A binder for this LysR family transcriptional regulator from Gammaproteobacteria has to cover a broad, mostly helical surface where leucine, isoleucine and valine side chains lie among polar and charged groups. The chemical problem is to shield the hydrocarbon from water while leaving each polar group a partner or access to solvent.

Target sequence: MKTLEQELSRIDLNLLVSLSVLIKEKNVSRAAEKLYLSQPAMSRILGRLRDLFDDPLFYRESNGLQPTAKTLELESQLDEILFSIDGLVNSTTFSAELCEKAFRISTPPLMSKLLTAPLAKAIYDIAPKVTLEEYPSAIDPILLLKEGHVDFSIHIQDTVINDEYHSEKIGYTYPVIYGALNHPLLQRESITIDDCLEYSFVDLSLDIRSTGEYLNPLDAELIKQGKKRTVALRSGQLSTLIESIKDTNRLIIGGHLLEQDSTLGDKFTVIKAFNSEPYMVNINLIEHRRTLTSSPHCWLKSVIINSIKDQFFIPNE

Starting minibinder, 67 residues: SYPERLRAAFEASPPDDEDGEGSFLGVLINFIRDKDENGPETDEEYENYYKAKRLLDQLKRFFRDNL

Structure prediction before any mutation:
Amino acid sequence: MKTLEQELSRIDLNLLVSLSVLIKEKNVSRAAEKLYLSQPAMSRILGRLRDLFDDPLFYRESNGLQPTAKTLELESQLDEILFSIDGLVNSTTFSAELCEKAFRISTPPLMSKLLTAPLAKAIYDIAPKVTLEEYPSAIDPILLLKEGHVDFSIHIQDTVINDEYHSEKIGYTYPVIYGALNHPLLQRESITIDDCLEYSFVDLSLDIRSTGEYLNPLDAELIKQGKKRTVALRSGQLSTLIESIKDTNRLIIGGHLLEQDSTLGDKFTVIKAFNSEPYMVNINLIEHRRTLTSSPHCWLKSVIINSIKDQFFIPNE
Amino acid sequence: SYPERLRAAFEASPPDDEDGEGSFLGVLINFIRDKDENGPETDEEYENYYKAKRLLDQLKRFFRDNL
């Protein structure tokens, strides 16, 4: 009936401070002194902690307290929590206007115009001294984070990550087939994927970086059906791909927002969209745990999310 | 201010009520819920909002794993 949140709201988190001091001191009298409490008060706190965790937490010895296995397991998690509480309740105010930090992000190479350019404009207005550096994402979005070369990695697909990293869904996208404005398929009342497969494609390098473990949702579904596309050109340069389909019957697979690009949108149009399951993919923002409490990083994360949140929603029109 | 309210809740004894809304966690959850609905508006609010969400997730994990 009660949620975990409702049950947790009744817990006195100052008990965690007392537990941390007890773990470090291994002595009730010394822990009491450090907390400016009487020894009977500290003993009552230990009793409450025992009830909370349903564990003795310590055993009495001639030289003080010996922690249980559970207490040893709690120690690092407890330290992280108390650090985060301190960072929240005692933080100094971050000033974007005065910040001179250089931030590094990795992004899918063909999303710069839809992602990084709006972000750079938002930063110009509110943090004129900040430097933003953009790097193309690696095959493994964790690699650049692990080495400290980037502060955030933006990645199209879900990635298995360990607890050293934090991943947050910030939007989603889906594949769309585009073609020239006068493409023969536009004369049809309805267009199937098989109709599209009669034509050759030009292809983004993002699809090429799928090493057989990752395929975009459209190609993954084609493989299940025993079908494949003919690809006439592969390039990491979106403008090259768009120019190459002009006055041809070739097709290109892009993200759903590509048609909204005002500098490219007058050269191609939607042929067929795949805007339902199983074709939907998440856009994830990934960072290393070490930056989660950093005020400059929290600020930049909020600017990133605000800059893109409405662009990566998929309305039906 | 929200950091001051949160500090006061952390330093106070927990309320002896069924909801725990005056507790540190209650204040934290209510802040997150308000910003989920209305959105943070200032740099400070953005910063505090994401710090608060992360802390709540840490606390949920800690108690789930150790209860």

All structures and binding effects described here come from computation rather than experiment. Each variant carries mutations in the binder and is compared with the reference, the best design up to that point.

The first variant combines Gly26Thr in helix 2 with Ala52Leu in helix 3, where the original residues only graze target Ser9 and Leu88, respectively. The pair is classed as reducing predicted affinity, and the starting design remains the reference. Thr26 still only grazes Ser9, while Leu52 settles against Leu88. Binder Leu6 loses Leu88, and binder Lys51 loses its hydrogen bond to the backbone of target Gly87, so the added bulk may displace useful neighbours.

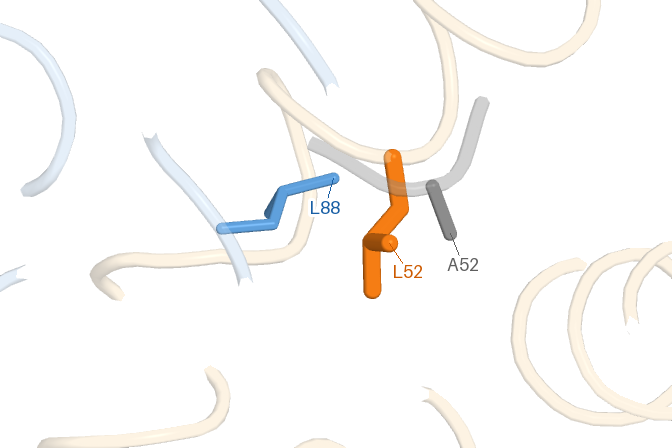
Ala52Leu beside target Leu88, with the old side chain gray, the new one orange and the target blue. In every panel, a dashed line is a polar contact in that particular model; a bond that most other predictions lack is treated as absent in the text.

Leu25Thr changes a helix 2 residue lying against target Leu8 and Ser9, and Arg54His a helix 3 residue that touches target Leu292 and hydrogen-bonds to Ser84. By the model's reckoning, this variant is a stronger binder, and it becomes the reference. Both smaller side chains keep their packing partners, the bond to Ser84 disappears, and binder Phe24 reaches target Val89. The helices may seat more comfortably, though neither mutation can be credited alone.

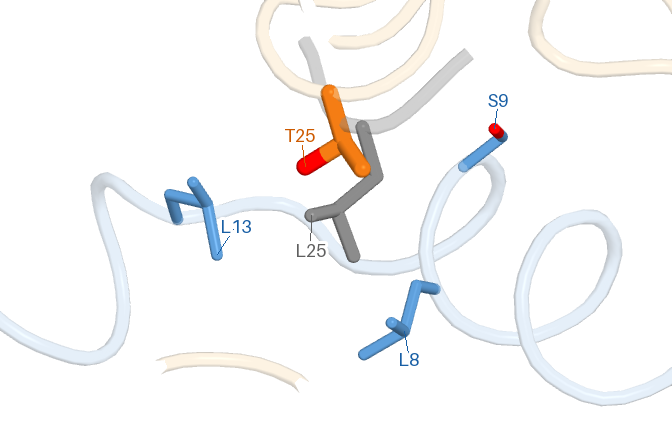
Leu25Thr with target Leu8, Ser9 and Leu13.

Pro14Leu replaces a loop residue resting on target Asp12, while Arg61Met removes a helix 3 positive charge near target Arg289. The computed verdict is essentially unchanged binding, and neither is kept. Leu14 finds no lasting partner, and Met61 just brushes target Gln77. Relief of charge repulsion may offset the lost loop contact.

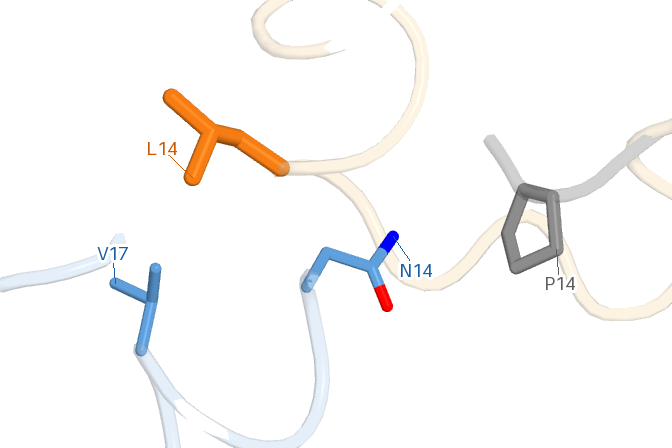
Pro14Leu near target Asn14 and Val17, with the old binder superimposed on the new pose.

Ser13Gly acts alone, on a loop residue with no consistent target contact. Its predicted effect is stronger binding, and it is carried forward. Gly13 lightly touches target Asp12 and Asn14, while binder Pro14 gains target Arg10 and binder Lys60 gains target Leu8. Glycine allows backbone angles unfavorable to other residues, which may help the loop fit the surface.

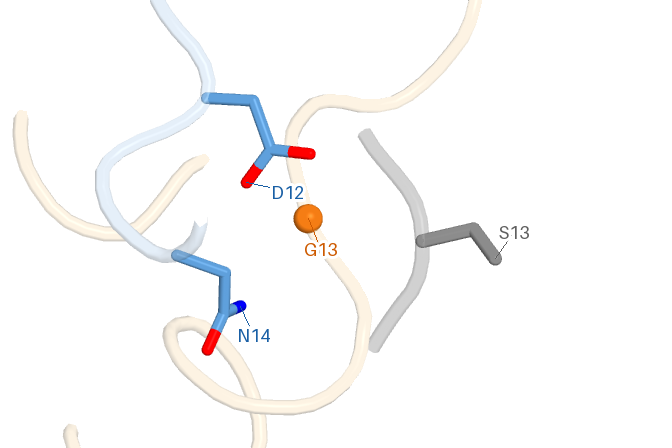
Ser13Gly near target Asp12 and Asn14, with the old binder superimposed on the new pose.

Phe24Tyr adds a hydroxyl to a helix 2 ring lying on target Leu13 and Ile85. Tyr46Phe removes one from a helix 3 residue that contacts target Ser302 and hydrogen-bonds to Asn306. The pair is classed as sharply reducing predicted affinity and is dropped. Tyr24 keeps its partners and adds target Val89, but Phe46 loses steady contact. Burying a hydroxyl among hydrocarbons, releasing position 46, or both could outweigh a new hydrogen bond from binder Tyr50 to target Glu168.

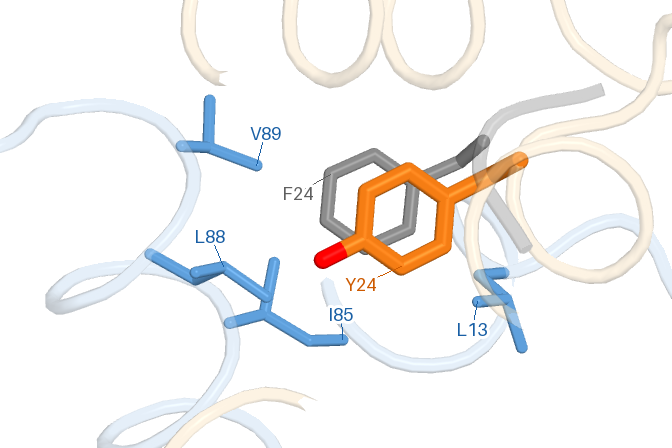
Phe24Tyr among target Leu13, Ile85, Leu88 and Val89.

Pro14Asn alters the proline now spanning target Arg10, Ile11 and Asp12, and Leu67Tyr the terminal residue on target Leu52 and Phe53. The model rates this variant a weaker binder, so the reference stands. Asn14 retains only Asp12, and Tyr67 only Leu52. Thinner packing at either site is a plausible cause.

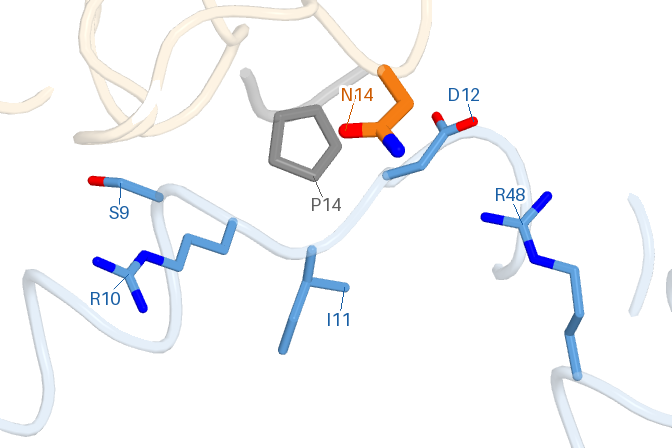
Pro14Asn with target Ser9, Arg10, Ile11, Asp12 and Arg48.

Ser23Leu replaces a loop residue hydrogen-bonded to the backbone of target Ser9, and Tyr46Ser removes the ring beside target Ser302 and Asn306. The predicted verdict is reduced binding, and both are set aside. Leu23 has no stable contact, and Ser46 scarcely reaches Ser302. Leucine lacks a hydroxyl and serine lacks tyrosine's length, so each may contribute.

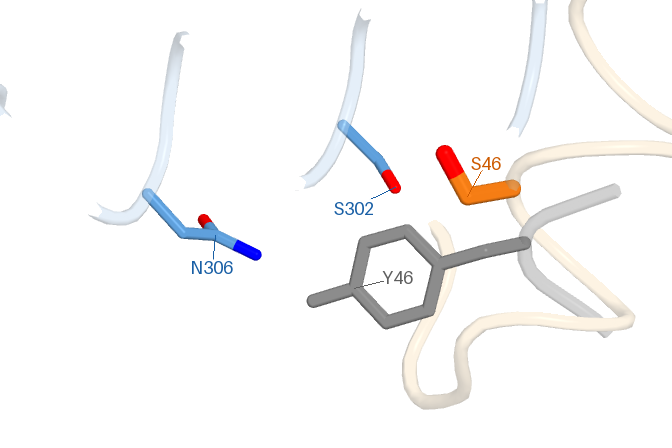
Tyr46Ser beside target Ser302 and Asn306.

In helix 3, Ala52Ser changes a residue grazing target Leu88, and Leu55Val one resting on target Ile85. The expected effect is stronger binding, and both enter the reference. Ser52 stays marginal, whereas Val55 contacts target Ser84 as well as Ile85. Binder Leu6 gains target Val89 and binder Gln58 gains target Ile81, although some other packing is lost. The shorter valine may permit a closer approach, but its share is not isolated.

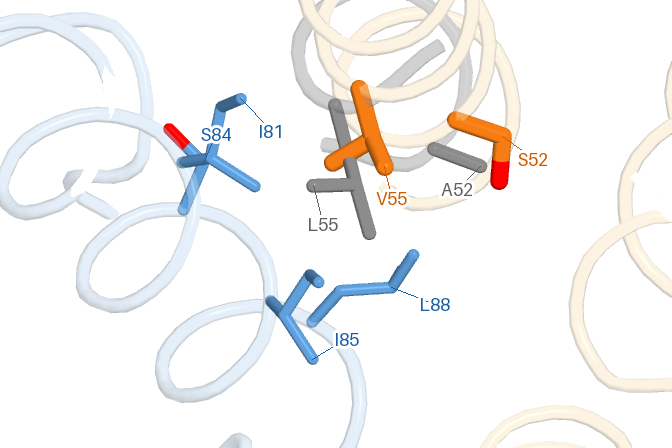
Leu55Val and Ala52Ser with target Ile81, Ser84, Ile85 and Leu88.

Glu18Tyr replaces a loop carboxylate at the fringe of target Arg10, and Gln58Leu a helix 3 amide that touches target Ile81 and hydrogen-bonds to Ser84. This variant is classed as greatly reducing predicted affinity and is not kept. It has no reliable modelled pose, so contacts cannot explain the loss.

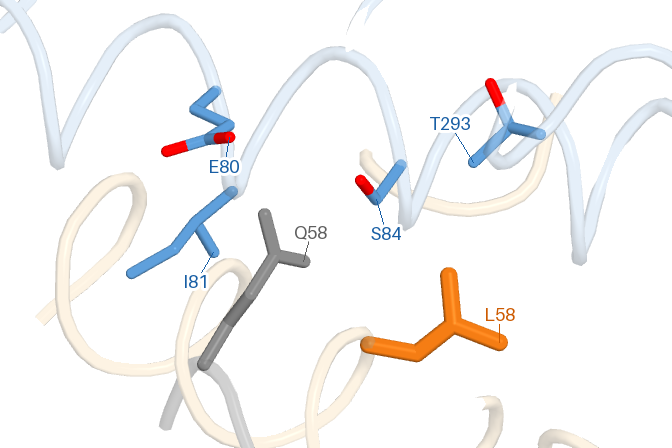
Gln58Leu near target Glu80, Ile81, Ser84 and Thr293, with the variant superimposed on the earlier pose.

Gln58Leu next appears with Asn66Lys. Asn66, late in helix 3, touches target Phe53 and hydrogen-bonds to Gln77 and, through its backbone, to Lys70. By the model's reckoning, the variant binds about as well as the reference, which stays. Leu58 lies against target Glu80 and Ile81, while Lys66 only skims target Leu52 and Phe53. New packing may balance the lost hydrogen bonds. This tolerance of Leu58 casts suspicion on Glu18Tyr in the preceding variant.

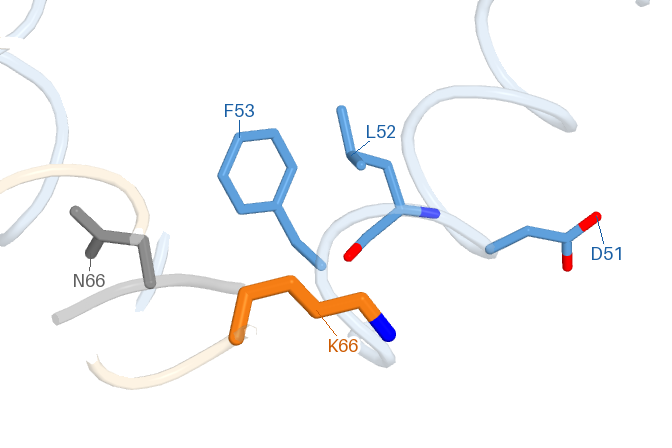
Asn66Lys near target Asp51, Leu52 and Phe53, with the old binder superimposed on the new pose.

Ser23Arg enlarges the loop residue against target Ser9, and Tyr50Phe strips the hydroxyl from a helix 3 ring on target Lys301. The computed verdict is greatly reduced binding, and the pair is dropped. No dependable pose emerges. Both variants with a large residue at position 23 fare poorly, which hints at limited room, though each carries a second mutation.

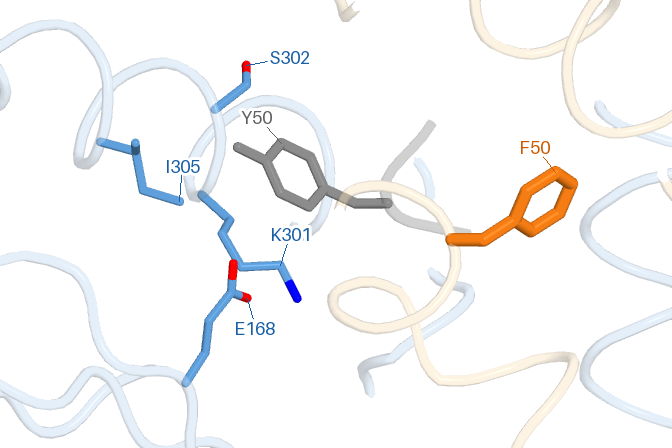
Tyr50Phe near target Glu168, Lys301, Ser302 and Ile305, with the variant superimposed on the earlier pose.

Ile29Pro changes a helix 2 residue touching target Glu5, and Leu67Phe the terminal leucine on target Leu52 and Phe53. The predicted effect is much weaker binding, and the reference is retained. The binder cannot be placed with confidence. Proline lacks the amide hydrogen that a helix needs and may distort helix 2, although a ring at position 67 could also be costly.

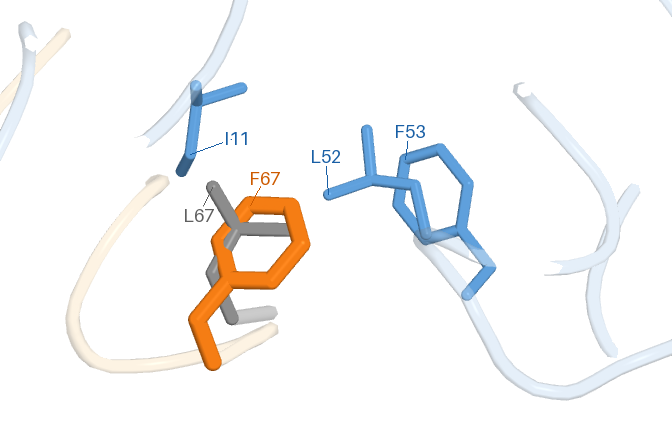
Leu67Phe with target Ile11, Leu52 and Phe53.

Pro14Lys puts a charge in the loop along target Arg10, Ile11 and Asp12. Leu59Trp enlarges a helix 3 residue in glancing contact with target Leu8, Leu13 and Ile81. The pair is classed as severely reducing predicted affinity and is discarded. Without a trustworthy pose, the cause is conjectural: tryptophan may overfill its space, or Arg10 may repel the lysine.

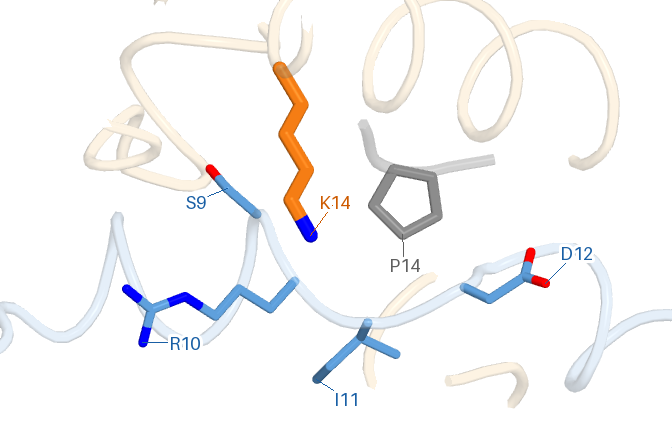
Pro14Lys near target Ser9, Arg10, Ile11 and Asp12, with the variant superimposed on the earlier pose.

Phe10Leu replaces a helix 1 ring that covers target Leu13, Asn14, Val17 and Ile85, and Tyr46Arg the partner of target Ser302 and Asn306. The model finds this variant about as good a binder as the reference, and it is not adopted. Leu10 keeps Leu13 and a backbone hydrogen bond to Asn14, while Arg46 keeps only Ser302. Phenylalanine and serine at position 46 fail to hold that packing, so it may matter more than the bond to Asn306.

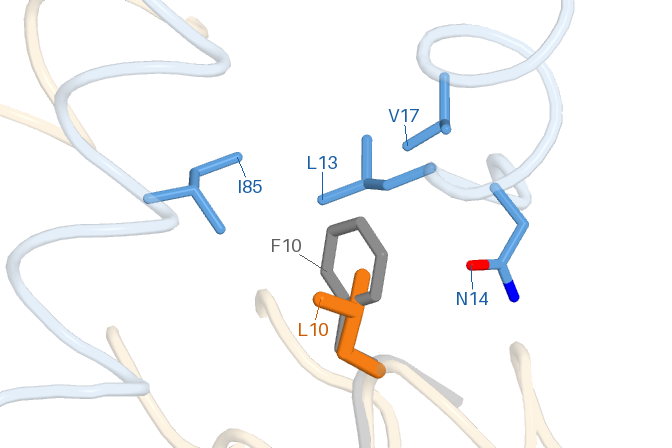
Phe10Leu among target Leu13, Asn14, Val17 and Ile85.

Phe10Met changes the same ring, together with Gly20Tyr at a loop position that skims target Ser9. The modelled verdict is roughly unchanged binding, and the reference holds. Met10 retains target Leu13, Ile85 and the backbone bond to Asn14. Tyr20 meets target Gln6 and hydrogen-bonds to Arg10, but binder Lys60 loses its salt bridge to target Glu5. Gains and losses may cancel.

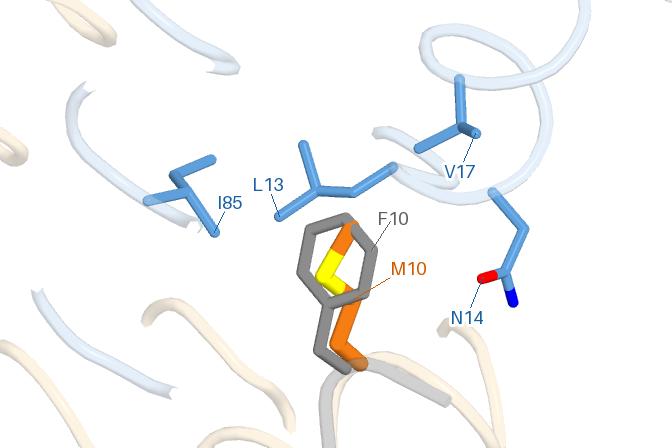
Phe10Met among target Leu13, Asn14, Val17 and Ile85.

Phe63Gly removes a helix 3 ring nestled against target Leu4, Glu7, Leu8 and Ile11. Binding is expected to be neither clearly stronger nor weaker, and the mutation is not carried forward. Gly63 makes only faint contact with Leu4 and Leu8. The contacts do not explain why losing so much packing costs so little.

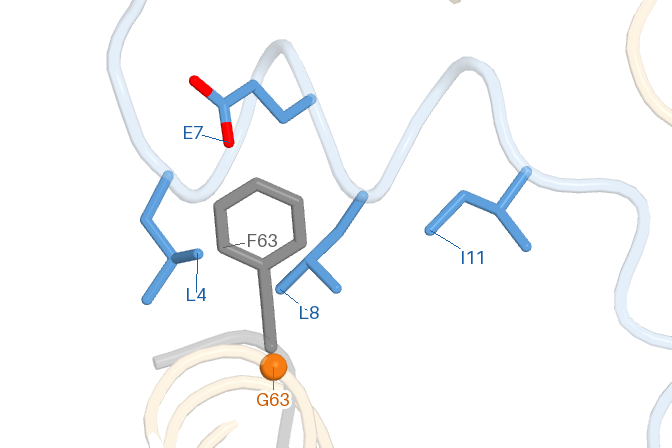
Phe63Gly with target Leu4, Glu7, Leu8 and Ile11.

The best design overall carries Ser13Gly, Leu25Thr, Ala52Ser, Arg54His and Leu55Val. It is predicted to bind far better than the starting design, with a confidently modelled interface.

Final sequence: SYPERLRAAFEAGPPDDEDGEGSFTGVLINFIRDKDENGPETDEEYENYYKSKHVLDQLKRFFRDNL

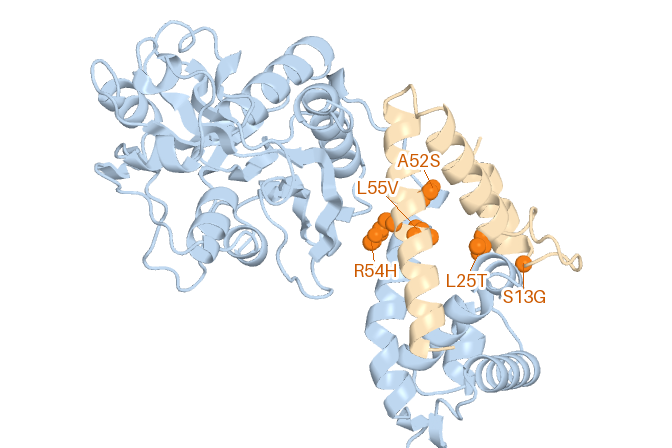
The whole final complex, with the target pale blue, the binder pale orange and side chains that differ from the start as orange spheres.

The predictions favor a nonpolar cover over target Leu13, Ile85, Leu88 and Val89, supplied by binder Leu6, Phe10, Phe24 and Val55. Binder Phe62 and Leu67 extend that cover to target Phe53. Around it, binder Lys51 and Gln58 form hydrogen bonds, Lys60 forms a salt bridge, and position 46 seems to need a long, polar-tipped side chain that rests on target Ser302. A visible contact need not be essential: leucine or methionine at binder position 10, leucine at 58 and glycine at 63 all occur in variants with little predicted change.

The favored binder mutations are mostly compact: glycine at 13, threonine at 25 together with histidine at 54, and serine at 52 together with valine at 55. The predictions disfavor variants with bulky replacements at 18, 23, 52 or 59, a hydroxyl on the ring at 24, proline at 29, asparagine or lysine at 14, phenylalanine or serine at 46, phenylalanine at 50, or an aromatic residue at 67. Each of these cautions rests on paired mutations, so the individual costs remain uncertain.